# Mutating an antibody Fv against a Xylophilus surface-adhesin protein E-like domain

The target is a surface-adhesin protein E-like domain-containing protein from Xylophilus.

Target sequence: MSARILAFLLLFGSCGLAQAVEWFTLIGDKNDPAVDTAQLDSSTLVRKGDRLMLRFRVNLAQARKLDGGEVYQSYVSHITVDCASQSVFHDSQERFPEPFWQGESRTETFVQPKPMAFGGLSPDPKRRILNAACGPRSRH

Starting Fv, numbered sequentially along each chain: VH: QVQLQQSGAELSKPGASVKMSCKASGYTFTVFNIHWIKQRPGQGLEWIGYIDPYDGYAEYNQNFKDKATLTADKSSSTAYMELSSLTSEDSAVYYCAREQPALSYWGQGTTLTVSS VL: DIQLTQSPSSLAVSAGDNVTMSCKSSQSLYNEDQSLNLLAWYQQKPGQSPKLLIYWASNRDSGVPDRFTGSGSGTDFTLTISRVQVEDLAIYYCHQSYSGHTFGGGTKLEIK

Computed backbone of the complex, before any changes:
């Protein structure tokens, strides 16, 4: 039973005009910095069969620290969604030291796509990413 | 202020069903999952599952998928758990809890007694 | 399925002592993408609901006294209570949210 309202709205654009980017909120509240908020951008979506490549971004309520001491509080990832396997892979991540994607960023690119782990985000956005990207699939 | 108010104690007979509630306030109800946790007398905590109030998706501990049904009503900001085919093993305190960053907010618990 | 093993199952100490308890996971709880260990500690006093103490292995929840310290990474985690007080009488549970959700069996702390 398909009770989900899942829609990617491709932003209207033409040659010579910038497409308006609207980040679709999957979890959290874009107006509340006290909660983690995760969003998808379909404006750069590339579809190949059951795979979709798009951007995913997160604003964190609390700063996080990597093992090497790098601190970040927001990031933008390029991800691949595989609808056949129901998997989400991490192609690259641009990390920002401040919330709302501010400050000098650092980018890590993964030579082999890395399965994304979401357990530090609550709710886990994986299911909502898959629903948004993969179902209903009749729209393409 | 986040609060989870659970329904009152239940006394039930074996074979019956019971539905208990968890009313949320102090935040936007659809933003976070509501988890349910079982604790039998003198025993530890056992995760039952969660309900996503955004779209009604529920995930269950395998041990509870034939026992518990989790639902949510957006209009009343209330999560529900129904337990079916009750036995004495279902006598326990049942907690609801809201996530983020962990199970940060807990209800007061609902005591269920199943007696013959 | 991730299993959490807590030890000891119970212990009794004098007020003022330092206490250490362990939570061991059957697999790593370290989330590389988030740089977090997805383990939490809860305190349950007699007759009360559980209360979050520590999230992400080492972060104290708001209002939790500094004498509660979480540490560890991967599969091995520790809760330390310095200068234990009478009100610390409780059962302490660890909880993982890396894959599904699992609670440990608990460590009961008694004050002599």
């Amino acid at each position: 039973m398909s009770a989900r309202i899942l829609a990617f709205l491709l932003l209207f654009g033409s040659c010579g005009l910038a497409q308006a980017v609207e980040w679709f909120t999957l979890i959290g509240d874009k107006n509340d910095p006290a909660v983690d908020t995760a969003q998808l951008d379909s404006s750069t979506l590339v579809r190949k069969g059951d795979r979709l490549m798009l951007r995913f971004r997160v604003n964190l309520a609390q700063a996080r620290k990597l093992d090497g001491g790098e601190v970040y509080q927001s990031y933008v990832s390029h991800i691949t969604v595989d609808c056949a396997s129901q998997s989400v892979f991490h192609d690259s991540q641009e990390r920002f030291p401040e919330p709302f994607w501010q400050g000098e960023s650092r980018t890590e690119t993964f030579v082999q796509p890395k399965p994304m782990a979401f357990g530090g985000l609550s709710p886990d956005p994986k299911r909502r990413i898959l629903n948004a990207a993969c179902g209903p699939r009749s729209r393409h | 202020q986040v609060q989870l108010q659970q329904s009152g104690a239940e006394l039930s007979k074996p074979g019956a069903s019971v539905k208990m509630s968890c009313k949320a306030s102090g935040y936007t109800f659809t933003v976070f999952n509501i988890h349910w946790i079982k604790q039998r007398p003198g025993q530890g905590l056992e995760w039952i599952g969660y309900i996503d109030p955004y779209d009604g998706y529920a995930e269950y501990n395998q041990n509870f998928k034939d026992k518990a049904t989790l639902t949510a009503d957006k209009s009343s900001s209330t999560a529900y758990m129904e337990l079916s085919s009750l036995t004495s093993e279902d006598s326990a305190v049942y907690y609801c809890a809201r996530e983020q960053p962990a199970l940060s907010y807990w209800g007061q618990g609902t005591t269920l007694t199943v007696s013959s | 399925d991730i299993q959490l093993t807590q030890s000891p199952s119970s212990l009794a100490v004098s007020a003022g002592d330092n206490v250490t308890m362990s939570c061991k996971s059957s697999q790593s709880l370290y989330n590389e993408d988030q740089s977090l260990n997805l383990l939490a500690w809860y305190q349950q006093k007699p007759g009360q609901s559980p209360k979050l103490l520590i999230y992400w292995a080492s972060n104290r929840d708001s209002g939790v006294p500094d004498r509660f310290t979480g540490s560890g990474s991967g599969t091995d985690f520790t809760l330390t209570i310095s200068r234990v007080q009478v009100e610390d009488l409780a059962i302490y549970y660890c909880h993982q949210s890396y894959s599904g959700h699992t609670f440990g069996g608990g460590t009961k702390l008694e004050i002599k």

All structures and binding changes described here are computed predictions, not laboratory measurements.

## Trial 1: heavy Pro101→Asn/Ala102→Gly

With heavy Pro101→Asn/Ala102→Gly in CDR-H3, predicted affinity rises over the starting design. Neither original residue has a steady contact with the target. Asn101 now hydrogen-bonds through its backbone to target Ser122, while Gly102 makes no lasting contact. Nearby, heavy Glu99 gives up its hydrogen bond and packing with Ser122, and heavy Gln100 moves its hydrogen bond from target Asp36 to the backbone of target Ala34.

Replacing proline frees a backbone NH, and glycine adds flexibility, so the loop may settle more easily against the target. The two effects cannot be separated. Both mutations are kept, and this design becomes the reference, the running best on which later trials are built and judged.

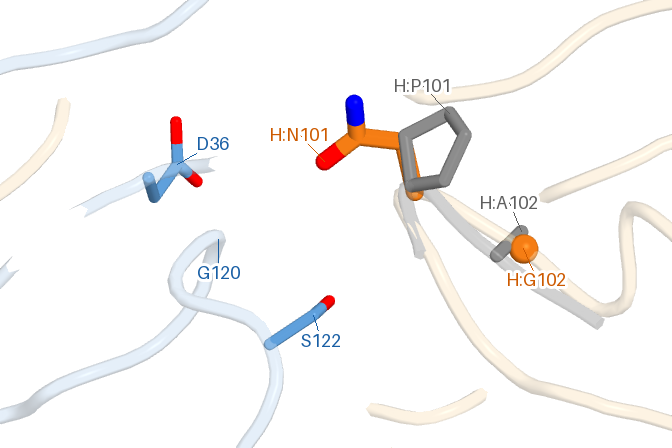
Heavy Pro101→Asn/Ala102→Gly near target Asp36, Gly120 and Ser122, with old side chains in gray, new ones in orange and target residues in blue. Only one of the repeated predictions is pictured each time, with dashes for its possible hydrogen bonds; a bond that most other predictions lack is treated as absent in the text.

## Trial 2: light Ser35→Val/Leu36→Ser

Light Ser35→Val/Leu36→Ser, in CDR-L1, is strongly disfavored by the calculation. In the reference, Ser35 rests against target Leu66 and Leu36 against target Arg64, both on a strand. Val35 only grazes target Asp67, and Ser36 has no stable contact. Heavy Glu99 also takes over from Asn101 in bonding to target Ser122.

Serine is probably too short to cover the aliphatic stem of Arg64 as leucine does, and branched valine may fit poorly at position 35. Both mutations are dropped.

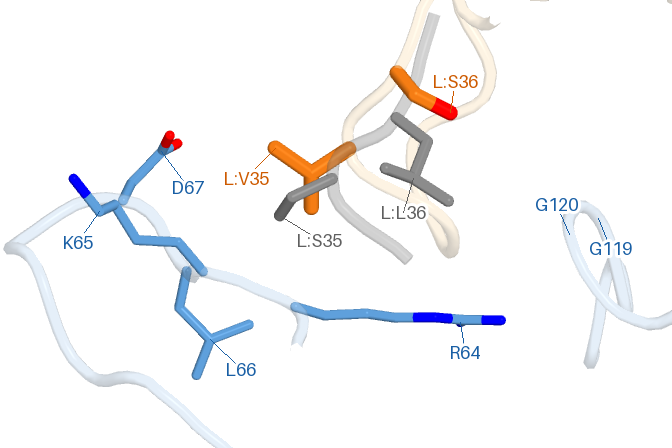
Light Ser35→Val/Leu36→Ser beside target Arg64, Lys65, Leu66 and Asp67.

## Trial 3: heavy Asp52→Trp and light Asp33→Phe

Computed binding goes down sharply with heavy Asp52→Trp/light Asp33→Phe. In the reference, Asp52 in CDR-H2 forms salt bridges with Arg127 and Arg128 on a target helix. Asp33 in CDR-L1 pairs with target Lys114, and both packs against target Ala117 and hydrogen-bonds to its backbone.

The variant cannot be placed reliably on the target, so its new contacts are unknown. Removing negative charge from opposite both basic patches is a plausible cause, as is the added bulk. The reference stands.

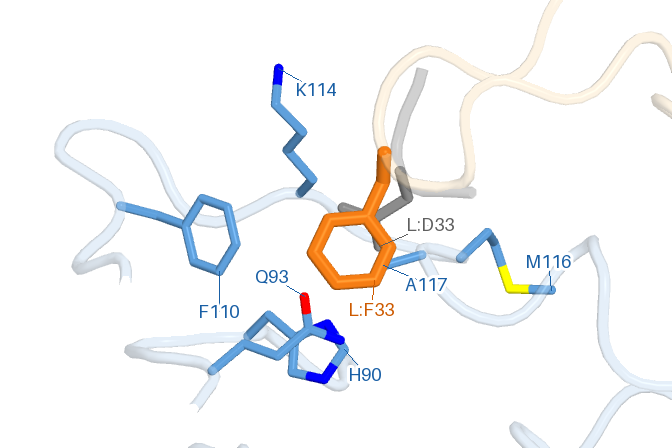
Light Asp33→Phe with target His90, Lys114, Met116 and Ala117.

## Trial 4: light Asn31→Arg/Ser35→Ile

Predicted affinity falls for light Asn31→Arg/Ser35→Ile. Asn31 only skims the target loop from Ala117 to Gly119, whereas Arg31 packs against Ala117. Ile35 retains the contact that serine has with target Leu66. Elsewhere, light Asp33 loses its salt bridge to target Lys114, and light Trp56 comes away from target Arg64.

A positive charge so close to Asp33 might disturb its pairing with the lysine, although the larger residue at position 35 could also shift the loop. Neither mutation is kept.

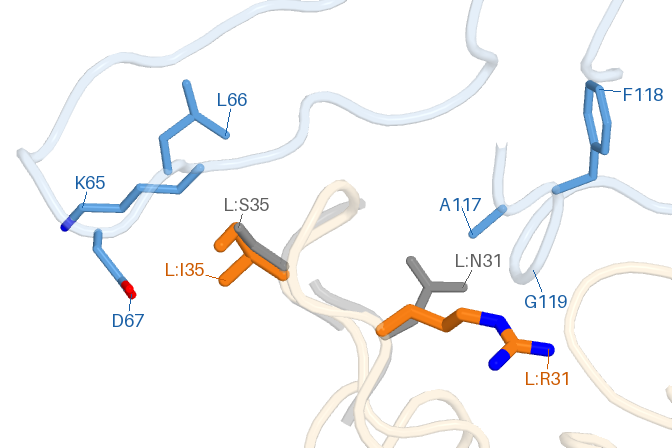
Light Asn31→Arg/Ser35→Ile with target Leu66, Asp67 and the Ala117 to Gly119 loop.

## Trial 5: heavy Tyr57→Asp

The calculation disfavors heavy Tyr57→Asp in CDR-H2. Tyrosine lies against target Arg127. Aspartate stays in contact and adds a salt bridge, while heavy Val31 picks up packing with target Val35.

These gains do not explain the decline. Heavy Asp52 and Asp55 already pair with Arg127, so another carboxylate may offer less than a broad aromatic face lying along the arginine. Tyr57 stays.

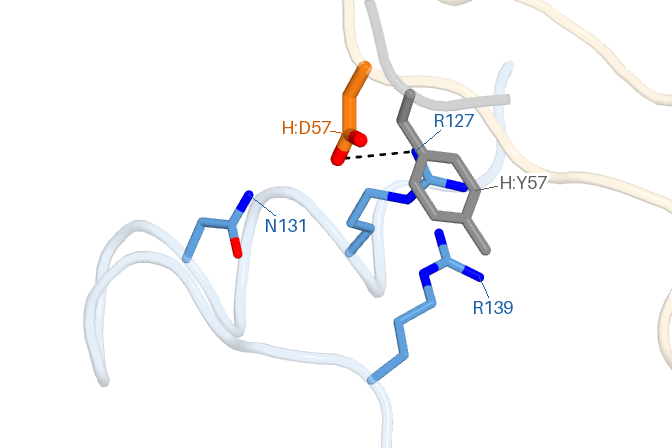
Heavy Tyr57→Asp with target Arg127, Asn131 and Arg139.

## Trial 6: heavy Tyr57→Met and light Leu38→Tyr

Heavy Tyr57→Met/light Leu38→Tyr brings a large fall in predicted affinity. Each new side chain keeps its predecessor's partner: Met57 touches target Arg127, and Tyr38, in CDR-L1, touches target Gly119. However, heavy Asn101 loses its hydrogen bond to target Ser122, and light Asp33 its bond to the target Ala117 backbone.

Methionine may be a poor substitute for the ring, or the bulkier Tyr38 may push the target loop away from its other partners. The pair is discarded.

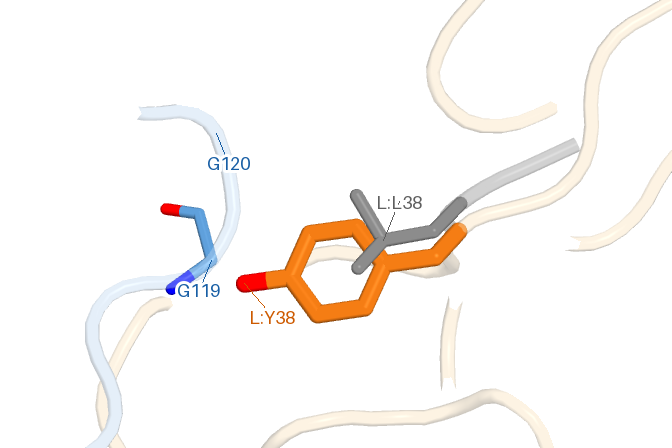
Light Leu38→Tyr next to target Gly119 and Gly120.

## Trial 7: light Asn31→Gln

Computed binding goes up markedly with light Asn31→Gln. Where asparagine merely brushes the target loop, glutamine packs against Ala117 and hydrogen-bonds to the backbone of Gly119. Light Gln34 gains hydrogen bonds to target Tyr72 and the Ala117 backbone, and heavy Val31 now meets target Val35.

One extra methylene seems to give the amide the reach it needs. Arginine also reaches Ala117 in trial 4, but glutamine does so without adding charge. This mutation, tested alone, joins the reference.

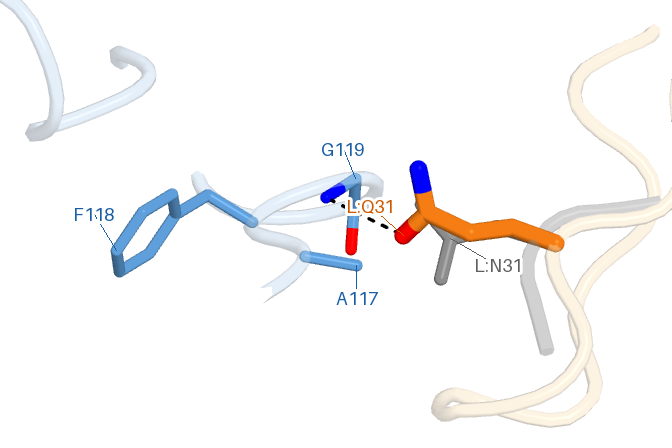
Light Asn31→Gln alongside target Ala117, Phe118 and Gly119.

## Trial 8: heavy Asp52→Arg/Tyr54→Phe

For heavy Asp52→Arg/Tyr54→Phe, predicted affinity falls steeply. The reference uses Asp52 to pair with target Arg127 and Arg128, and Tyr54 to pack against Arg128. The variant has no dependable modelled binding position.

Phenylalanine removes only a hydroxyl, whereas Arg52 puts positive charge opposite the target's arginines. Repulsion is the likelier explanation, though the trial does not isolate it. Both mutations are set aside.

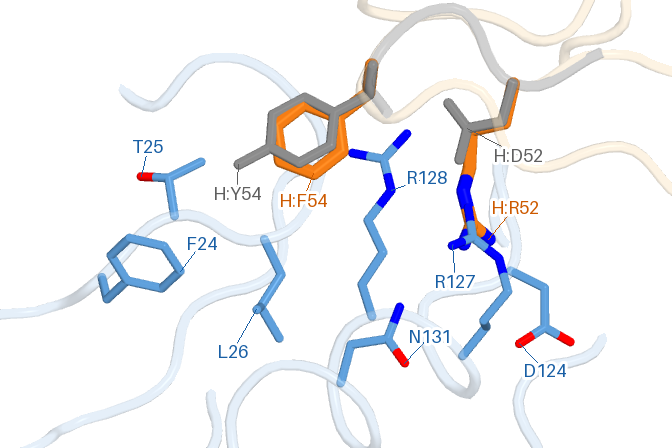
Heavy Asp52→Arg/Tyr54→Phe, laid onto the earlier design's pose, near target Asp124, Arg127 and Arg128.

## Trial 9: heavy Asn33→Val/Glu99→Ser

Heavy Asn33→Val/Glu99→Ser, spanning CDR-H1 and CDR-H3, sends computed binding down. Asn33 and Glu99 have only glancing contact with target Pro123 and Ser122, respectively. Val33 packs against the proline, Ser99 hydrogen-bonds to the serine, and heavy Gln100 gains contacts with target Asp36.

In exchange, heavy Phe32 and Asn101 lose their contacts with Ser122, and light Gln34 its bond to the target Ala117 backbone. The new interactions apparently displace existing ones instead of adding to them. The reference is unchanged.

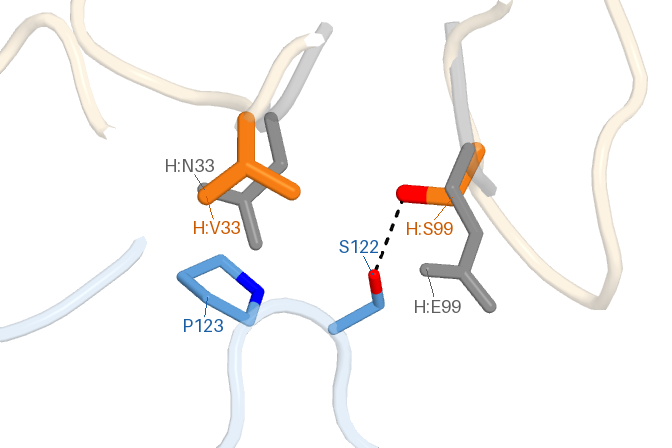
Heavy Asn33→Val/Glu99→Ser facing target Ser122 and Pro123.

## Trial 10: heavy Val31→Tyr and light Asp33→Phe

The calculation strongly disfavors heavy Val31→Tyr/light Asp33→Phe. Tyr31, in CDR-H1, preserves valine's packing with target Val35 and adds packing and a hydrogen bond with target Asp29. Phe33 abandons target Lys114 and Ala117 for target His90, Gln93 and Phe110. Light Ser35 and Leu36 also lose their hold on target Leu66, Asp67 and Arg64.

With the losses concentrated in CDR-L1, Asp33 may be an anchor for that loop, which would fit trial 3. Neither mutation is carried forward.

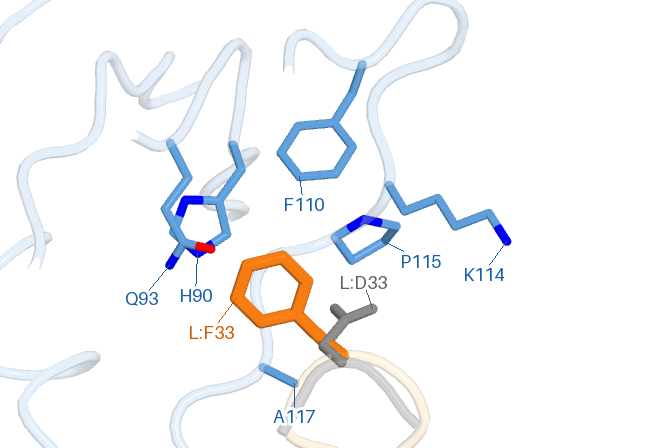
Light Asp33→Phe among target His90, Gln93, Phe110, Lys114 and Ala117.

## Trial 11: heavy Tyr57→Asn and light Tyr30→Gly

Predicted affinity falls a long way with heavy Tyr57→Asn/light Tyr30→Gly. Asn57 still touches target Arg127, but Gly30 in CDR-L1 cannot replace tyrosine's hydrogen bond to target Asp67. Light Gln31 loses its bond to target Gly119, and light Asp33 lets go of target Lys114 and Ala117.

Glycine may loosen CDR-L1 enough to unseat its neighbors, and the missing ring at heavy position 57 may add to the cost. Both tyrosines remain.

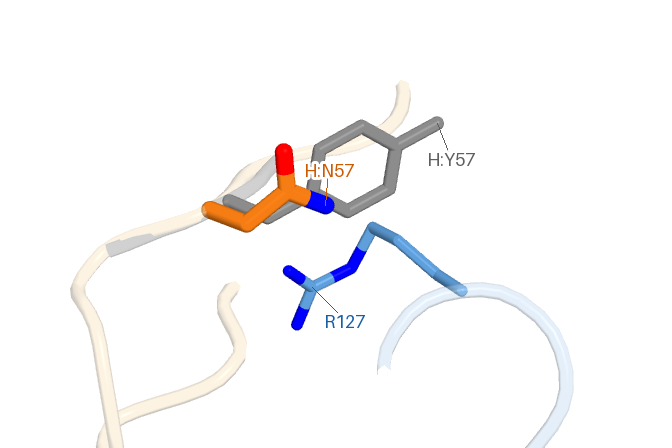
Heavy Tyr57→Asn against target Arg127.

## Trial 12: heavy Asn33→Met/Gln100→Leu

Heavy Asn33→Met/Gln100→Leu makes computed binding go down substantially. In the reference, Asn33 sits at the fringe of target Pro123, and Gln100 hydrogen-bonds to the backbone of target Ala34. No trustworthy arrangement of the complex emerges for the variant.

Leucine's side chain cannot form that hydrogen bond, and methionine may crowd the proline, but these remain conjectures. The pair is not retained.

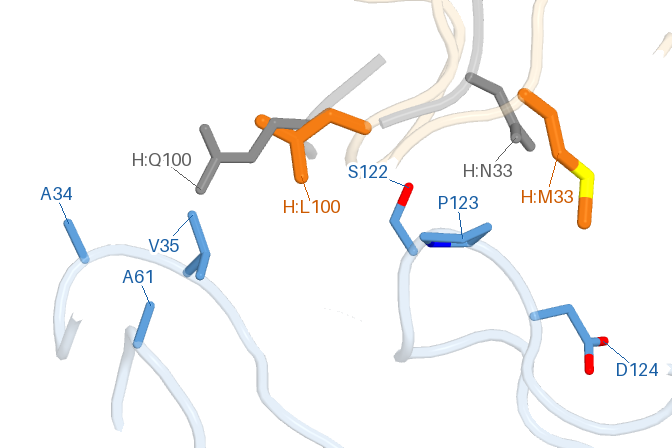
Heavy Asn33→Met/Gln100→Leu with target Ala34, Val35, Ser122 and Pro123.

## Trial 13: heavy Phe32→Leu and light Gln34→Ser

Heavy Phe32→Leu/light Gln34→Ser is favored by the calculation. In CDR-H1, Phe32 packs against target Val35 and Ser122, while Leu32 keeps only Ser122. In CDR-L1, Gln34 hydrogen-bonds to target Arg64, Tyr72 and the Ala117 backbone, whereas Ser34 only brushes its surroundings. Light Ser35 gains packing with target Asp67, but light Gln31 loses its bond to target Gly119 and heavy Val31 leaves target Val35.

The contacts do not account for this improvement. Smaller side chains may relieve crowding, though neither mutation can be credited alone. Both enter the reference.

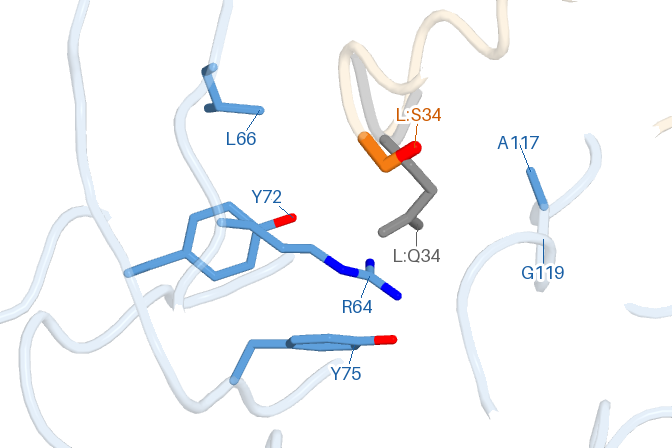
Light Gln34→Ser surrounded by target Arg64, Leu66, Tyr72, Ala117 and Gly119.

## Trial 14: heavy Asn33→Ser/Asp52→Val

With heavy Asn33→Ser/Asp52→Val, predicted affinity falls. Ser33, like asparagine, hardly reaches target Pro123. Val52 packs against that proline but forfeits the salt bridges to target Arg127 and Arg128. Heavy Val31 and Leu32 gain packing with target Gly28 and Val35, while heavy Gln100 and Asn101 lose contacts with target Ser122, and light Ser35 its packing with target Asp67.

Nonpolar contact seems not to repay the lost charge pairing, consistent with trials 3 and 8. The reference holds.

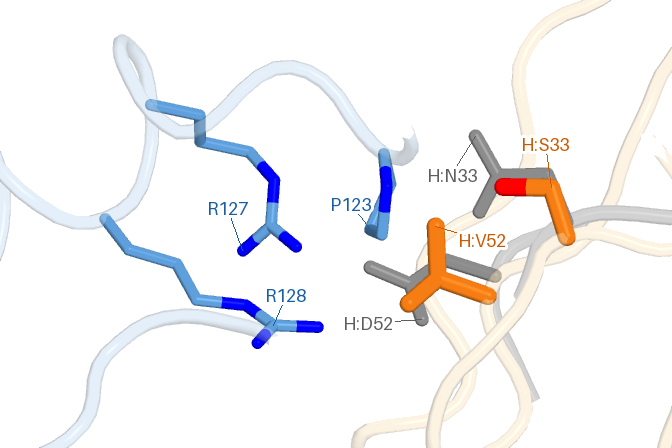
Heavy Asn33→Ser/Asp52→Val near target Pro123, Arg127 and Arg128.

## Trial 15: heavy Tyr54→Met

Heavy Tyr54→Met leaves computed binding about the same. Methionine packs against target Arg128 as tyrosine does, and heavy Val31 gains a contact with target Gly28.

This position appears to need neither the ring nor the hydroxyl, which further points to Arg52 as the problem in trial 8. With no clear gain, Tyr54 stays.

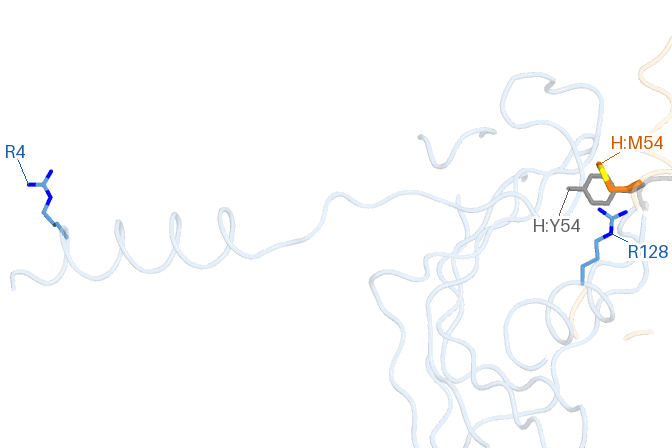
Heavy Tyr54→Met with target Arg4 and Arg128.

## The resulting design

The best design overall comes from trial 13. It carries heavy Phe32→Leu/Pro101→Asn/Ala102→Gly and light Asn31→Gln/Gln34→Ser. Its interface is modelled with confidence, and its predicted affinity is far above that of the starting Fv.

Final sequence: VH: QVQLQQSGAELSKPGASVKMSCKASGYTFTVLNIHWIKQRPGQGLEWIGYIDPYDGYAEYNQNFKDKATLTADKSSSTAYMELSSLTSEDSAVYYCAREQNGLSYWGQGTTLTVSS VL: DIQLTQSPSSLAVSAGDNVTMSCKSSQSLYQEDSSLNLLAWYQQKPGQSPKLLIYWASNRDSGVPDRFTGSGSGTDFTLTISRVQVEDLAIYYCHQSYSGHTFGGGTKLEIK

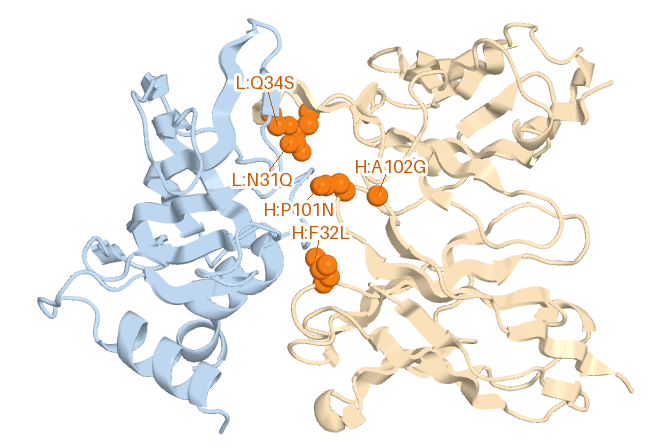
The whole final complex, with the target in pale blue, the binder in pale orange and side chains that differ from the start as orange spheres.

## What this target wants from a binder

The predictions favor acidic side chains opposite the target's basic patches: heavy Asp52 and Asp55 at Arg127 and Arg128, and light Asp33 at Lys114. Every variant replacing Asp52 or Asp33 fares worse, although each carries a second mutation. Beside these charges, tyrosine is preferred at heavy position 57, while heavy position 54 accepts tyrosine or methionine.

Along the target loop from Ala117 to Ser122, neutral amides are favored. Light Gln31 gives the clearest individual gain, and heavy Gln100 and Asn101 engage Ser122, with Gln100 also reaching the target Ala34 backbone. Heavy Leu32 and light Leu38 supply compact packing on this loop. Around target Arg64 to Asp67, the favored design uses light Tyr30 for hydrogen bonding, small serines at light positions 34 and 35, and light Leu36 and Trp56 against the arginine.

The calculations argue against positive or nonpolar replacements for the anchoring aspartates, and against a further acid at heavy position 57. Variants with a branched residue at light position 35 or a substitution at heavy position 33 also fare worse, though only as paired mutations. A new contact is most promising when the surrounding loops keep their grip on the target.